# Substitutions in a nanobody against a Sphingobium nuclear transport factor 2 family protein

The target, a nuclear transport factor 2 family protein from Sphingobium: MSNSDETFAACARLTAAFAVLVDHHRYEELGELFTEDCRFERPGATLSSRAELVAFMSQRDRAQLTRHLCQPPLIVETGPDEATGITYLAFLQGEAQEGGVGKLTGVTAMAEYHDLFRKTPEGWRIAERRVVPMMMAG

The starting nanobody, numbered sequentially rather than by an antibody scheme: QVQLVESGGGLVQAGDSLRLSCAASGRTAGIEGMGWFRQAPGKERERVASIHIEWGVTDYADSVKGRFTISRDNAKRTLYLQMNTLKPEDTAVYYCAALDVSRSLYWGQGTQVTVSS

Structure prediction before any mutation:
């Protein structure tokens, strides 16, 4: 297997993990997907460290029922320890119901993650993420 | 289910600034967006600004772009409208609104803003 296949798999694993962790409110574990000095940018927020990212994400209401449905990223290797990625995602928010299946109203946003990945001694991590909302429901 | 309480209105002079607050309580986890509307005497209620809770995307009416800023403190579940360079035509009752995922709108009681020349 080529080194590029291993890079793709590692970076795709990070993208998939983020989606599950953010939707399950596992924010400390979500922070471990990023470098300690990461940059995270989205409308209304620019975060300059893992600690800032975890604090920001922890402000999300834990009763919130969301799903970030990410497609496999387009990965471009930019060096032996570096890659960039673009991930398309669909975002859904539903109405949680006690003890039951939540109520879905459909896809409410489409966005892209524009990522910089870096291979650290502990493995691949997200060094930079820019969140680009593309479409919002009405 | 969702309760919205506005505050911060008042009488100010043209050119002044004012910050409105809207505290949200109750079942807020299903709210996807919030915004400010206003209604001047003899006119229909109009949207002033909105913000998407998850994504932070904002939108403004043309008449307030560059002067007003909407923001939200997610931890306090409080929506703000910073209104700078106020004009007499900004005089209105300002309402906080929340849109839930089922497309229902919830309204606050309104707070009066009066801008004298």

None of these binders has been made or tested; all structures and binding effects are predictions.

## Round 1: R27S, V101G and R103G

The starting nanobody is the current lead. Its Val101, in the CDR3 loop, rests against target Gln93, Glu95 and Thr105. Its Arg27 in CDR1 grazes target Glu95 and Ala96, and its Arg103 grazes target Gly138.

In terms of predicted binding, the combination is a large step backward. Ser27 and Gly103 make no lasting contact, and Gly101 only brushes target Thr105. Binder Ala29 loses its contacts, and binder Glu54 loses a hydrogen bond to target His68. Lost valine packing may contribute, although the three effects cannot be separated.

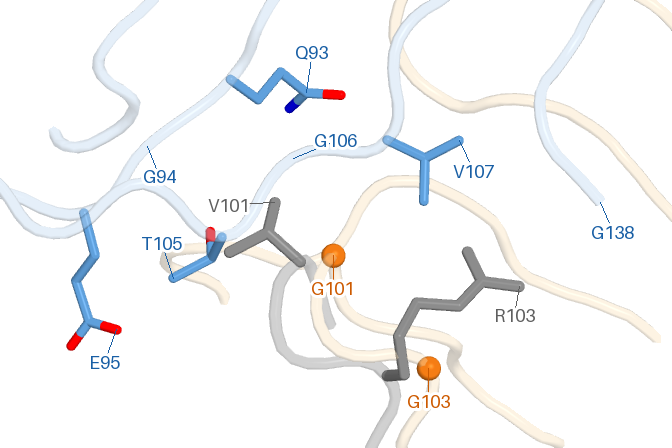
V101G and R103G near target Gln93, Glu95, Thr105 and Gly138, with old side chains gray, new ones orange and target residues blue. Dashes in these pictures mark polar contacts in a single prediction; only those that persist from model to model count as bonds in the text.

## Round 2: A29F

Binder Ala29 in CDR1 lies against target Ala63 and makes a backbone hydrogen bond to target Gln93.

Predicted affinity following A29F turns out lower. Phe29 still meets Ala63, but packs against target Asp61 and bonds to it instead of Gln93. The bond from binder Glu54 to target His68 also disappears. The bulky ring probably shifts the loop.

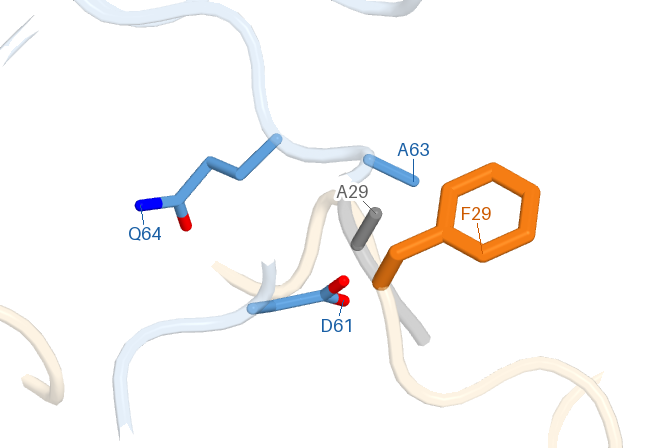
A29F beside target Asp61, Ala63 and Gln64.

## Round 3: E54Y

Binder Glu54 in CDR2 forms a salt bridge with target Arg60, hydrogen bonds to target Gln64 and His68, and touches target Phe91.

When it comes to E54Y, modelled binding gets much worse, and the nanobody cannot be placed reliably. Tyrosine is larger and uncharged, so it probably cannot replace a carboxylate in this polar site.

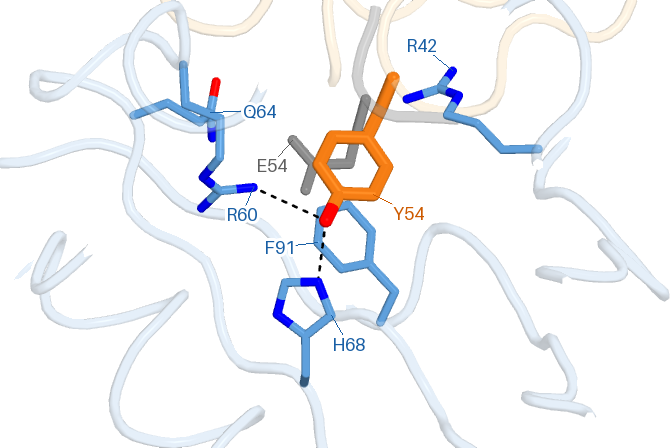
E54Y among target Arg42, Arg60, Gln64, His68 and Phe91.

## Round 4: I31E, G56S and R103Y

All three original residues make glancing contacts: binder Ile31 with target Gln93, Gly56 with target Arg42 and Pro43, and Arg103 with target Gly138.

Computed binding strength for this variant seems far lower than for the current lead. No dependable binding arrangement emerges, so contacts cannot show which substitution is responsible.

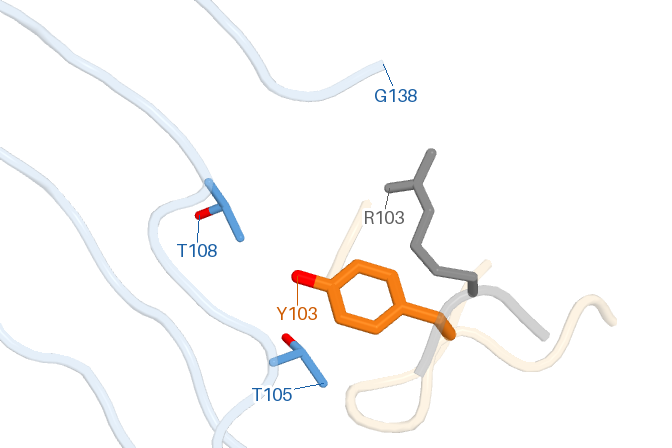
R103Y near target Thr105, Thr108 and Gly138, with the variant laid onto the earlier design's pose.

## Round 5: R103Y

This round changes only binder Arg103, which skims target Gly138.

For predicted binding, R103Y is a major step backward from the current lead. Tyr103 brushes target Ala137, and binder Ser102 gains a hydrogen bond to target Glu95, but binder Ala29 and Glu54 lose their bonds to target Gln93 and His68, respectively. The arginine's sparse contacts do not explain so large a loss; its charge or its influence on loop shape may matter.

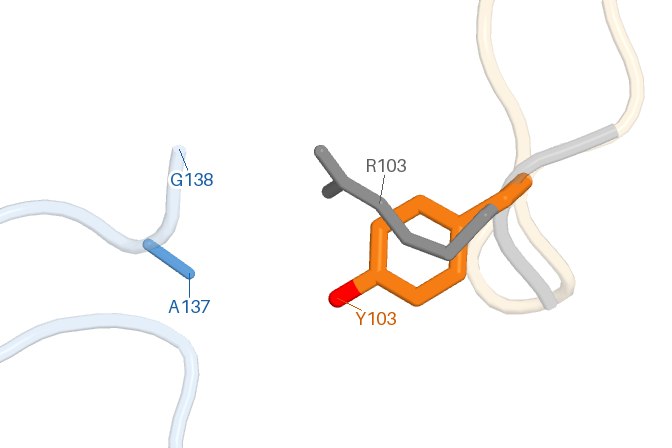
R103Y beside target Ala137 and Gly138.

## Round 6: V101Y

Binder Val101, seated against target Gln93, Glu95 and Thr105, becomes an aromatic residue.

Expected affinity following V101Y turns out much lower. Tyr101 keeps the Gln93 and Thr105 contacts but leaves Glu95. Binder Ala29 again disengages, and binder Glu54 loses target His68. The ring may be too large to fit without displacing the other loops.

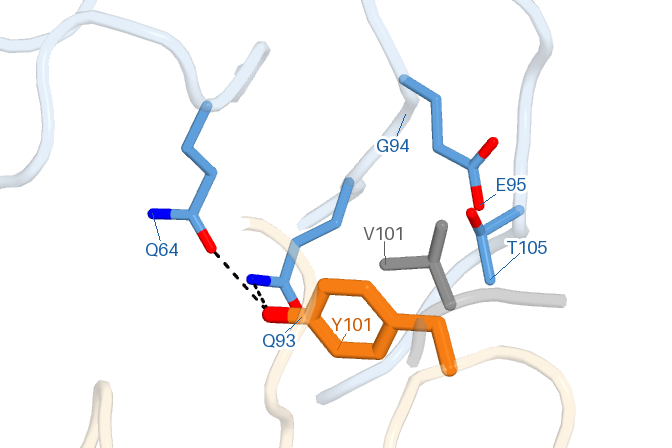
V101Y near target Gln93, Gly94, Glu95 and Thr105.

## Round 7: R27Q

Binder Arg27, in light contact with target Glu95 and Ala96, gives way to neutral glutamine.

With R27Q, predicted binding stays about where it was, and the substitution is not kept. Gln27 has no persistent target contact, which suggests that this charge contributes little in the current lead.

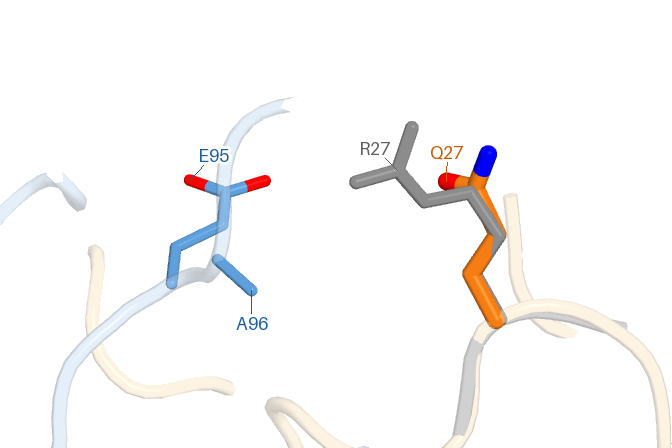
R27Q near target Glu95 and Ala96.

## Round 8: G30I

Binder Gly30 in CDR1 has no side chain and only just reaches target Gln93.

Modelled binding strength for G30I seems lower than for the current lead. Ile30 packs against target Ala63 and Gln64, while binder Ala29 loses its contacts and binder Glu54 loses target His68. Isoleucine appears to take over its neighbor's place on Ala63, at the cost of a backbone hydrogen bond.

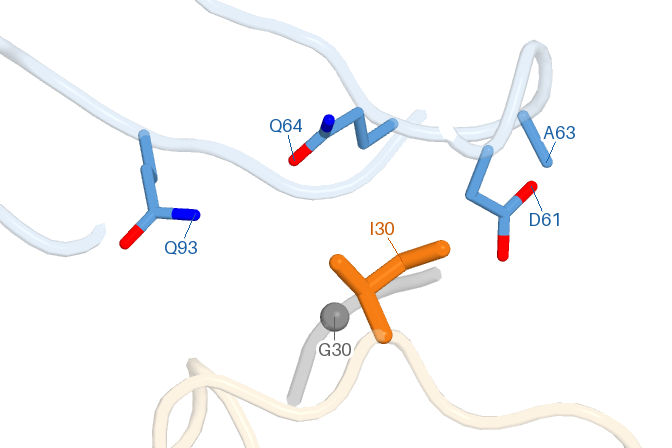
G30I with target Asp61, Ala63, Gln64 and Gln93.

## Round 9: T28V, I31F and V101A

Binder Thr28 and Ile31 graze target Asp61 and Gln93, respectively, while binder Val101 sits against target Gln93, Glu95 and Thr105.

In terms of computed binding, this set is a large setback. Val28 still grazes Asp61, Phe31 brushes target Gln64, and Ala101 trades the valine's packing for a backbone hydrogen bond to Thr105. Binder Ala29 and Glu54 suffer the same losses as in round 8. No single cause is isolated, but the glycine, tyrosine and alanine variants together suggest that position 101 suits valine's size.

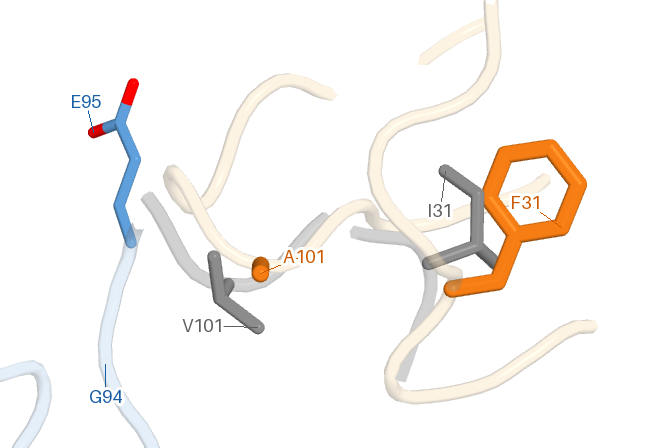
V101A and I31F near target Gly94 and Glu95, with the old binder laid onto the new pose.

## Round 10: G30T

Binder Gly30, with its marginal contact to target Gln93, now becomes threonine.

Predicted affinity following G30T turns out higher, and this variant becomes the current lead. Thr30 packs against target Glu95, a contact that binder Val101 gives up, and binder Ala29 stays engaged. Smaller and more polar than isoleucine, threonine probably fits this polar surface without displacing its neighbor.

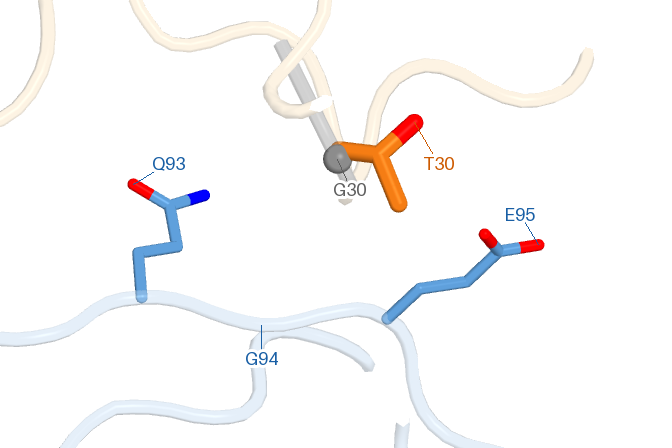
G30T beside target Gln93, Gly94 and Glu95.

## Round 11: E32Y, H52Y and W55F

Binder Glu32 skims target Gln93 and Thr108, and binder His52 rests on target Met136. Binder Trp55 in CDR2 makes a backbone hydrogen bond to target Arg42 and covers a largely hydrophobic patch on the target's strands: His68, Leu89, Phe91, Ala109, Ala111, Val131 and Met136.

With these substitutions, modelled binding gets better, and all three carry forward. Tyr32 packs against target Thr108. Tyr52 meets target Met136 and Ala137 and hydrogen bonds to the latter's backbone. Phe55 contacts target Phe91, Ala109, Ala111, Val131 and Pro133.

Binder Ile31 and Ile53 gain backbone hydrogen bonds to target Gln93 and Arg42, respectively, while binder Arg103 loses a bond to the backbone of target Gly138. The tyrosines may add packing while the smaller ring lets CDR2 settle, but the credit belongs to the set.

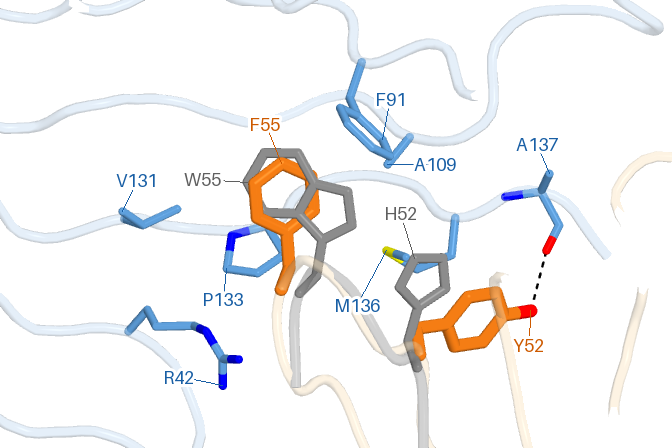
W55F and H52Y among target Phe91, Val131, Pro133, Met136 and Ala137.

## Round 12: I31V

Binder Ile31 now holds target Gln93 through a backbone hydrogen bond.

Expected binding strength for I31V seems level with the current lead, so isoleucine stays. Val31 keeps the bond, and the binder's framework Arg77 gains contact with target Asp61. An interaction made by the backbone plausibly tolerates this small trim of the side chain.

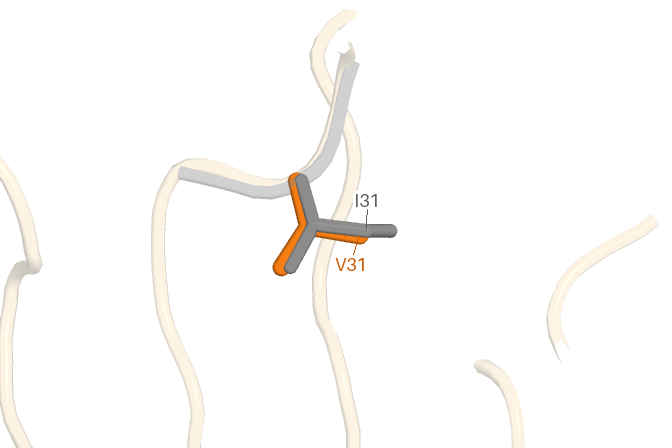
I31V, with no target residue close enough to be drawn.

## Round 13: A29G, T30S and F55W

Binder Ala29 engages target Ala63 and Gln93, binder Thr30 leans on target Glu95, and binder Phe55 occupies the hydrophobic patch.

In terms of predicted binding, the trio is a step backward and is discarded. Gly29 makes backbone bonds to target Asp61 and Gln93 but loses Ala63, and Ser30 only brushes target Gln93 and Gly94. Trp55 adds target Leu89 and Met110 and takes over the bond to target Arg42 from binder Ile53.

Binder Thr28 bonds to target Asp61 and binder Val57 meets target Pro43, but binder Asp100 approaches the like-charged target Glu95. Repulsion and reduced CDR1 packing may outweigh the added contacts.

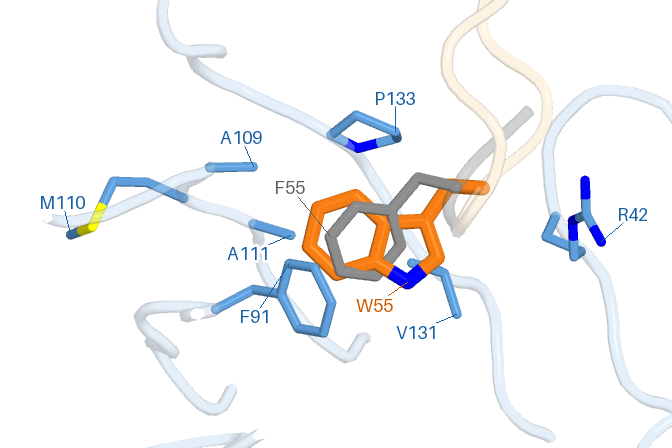
F55W among target Arg42, Phe91, Ala109, Met110 and Val131.

## Round 14: A29K and T30R

Long, positively charged residues replace binder Ala29, which contacts target Ala63 and Gln93, and binder Thr30, which contacts target Glu95.

Computed affinity following this pair turns out far lower, and no trustworthy placement is found. Although acidic target residues lie nearby, the two side chains may be too bulky for this closely fitted loop.

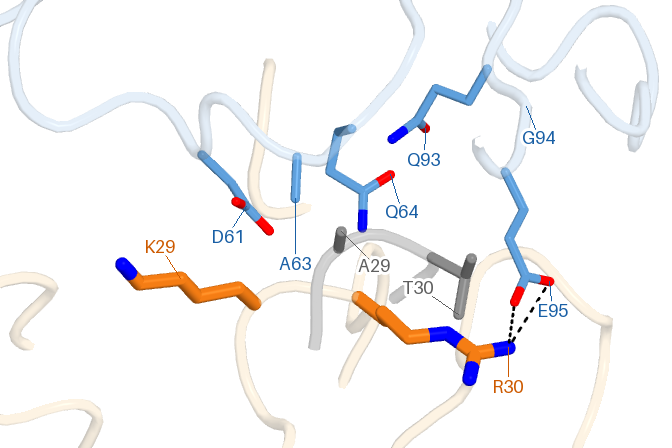
A29K and T30R near target Asp61, Ala63, Gln93 and Glu95.

## Round 15: T30S and G33K

Binder Thr30 rests against target Glu95, whereas binder Gly33 in CDR1 has no consistent target contact.

When it comes to this pair, predicted binding gets better, and both substitutions are kept. Ser30 grazes target Gln93 and Gly94, and Lys33 just reaches target Gly138. Binder Val101 regains target Glu95 and binder Ser102 hydrogen bonds to it, so the benefit may be indirect, through CDR3. Neither substitution is isolated. Binder Glu54 loses its bond to target His68 here too, so that loss alone is unlikely to explain the earlier setbacks.

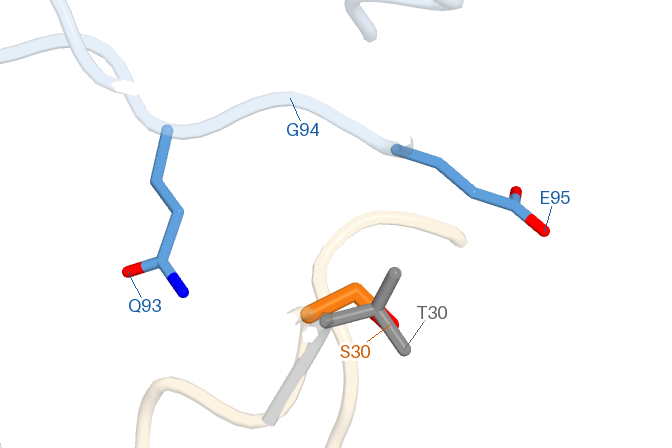
T30S beside target Gln93, Gly94 and Glu95.

## The design with G30S, E32Y, G33K, H52Y and W55F

The round 15 variant is the best overall, with a confidently modelled interface and far better predicted binding than the starting nanobody.

Its sequence is: QVQLVESGGGLVQAGDSLRLSCAASGRTASIYKMGWFRQAPGKERERVASIYIEFGVTDYADSVKGRFTISRDNAKRTLYLQMNTLKPEDTAVYYCAALDVSRSLYWGQGTQVTVSS

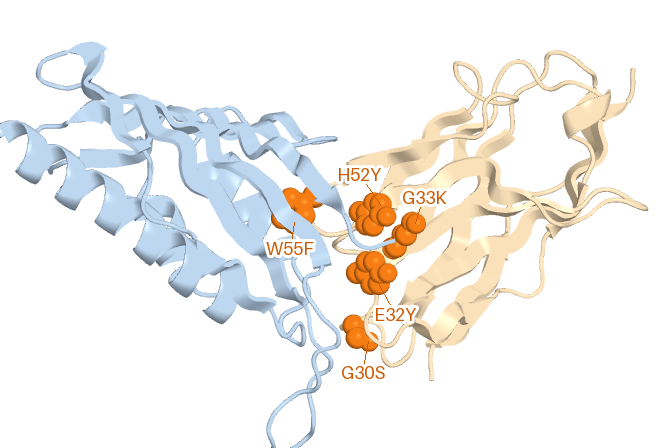
The final complex, with the target pale blue, the binder pale orange and side chains that differ from the start as orange spheres.

The predictions favor an aromatic residue at binder position 55 against the target's hydrophobic strands, with phenylalanine in the best combination. Around it, binder Tyr32, Tyr52 and Val57 cover target Thr108, Pro133, Met136 and Ala137, and both tyrosines hydrogen bond to the target backbone. Position 54 favors glutamate, paired with target Arg60.

Along target Gln93 to Glu95, the models prefer compact binder residues: alanine at 29, serine or threonine at 30, and valine at 101. Backbone bonds from binder residues 29, 31 and 53 support the fit, and binder Arg27 and Arg77 form salt bridges with target Glu95 and Asp61, respectively.

The predictions argue against bulky residues at binder positions 29 and 30, resizing Val101, and tyrosine in place of Glu54 or Arg103. They also suggest judging each added contact by what it displaces elsewhere.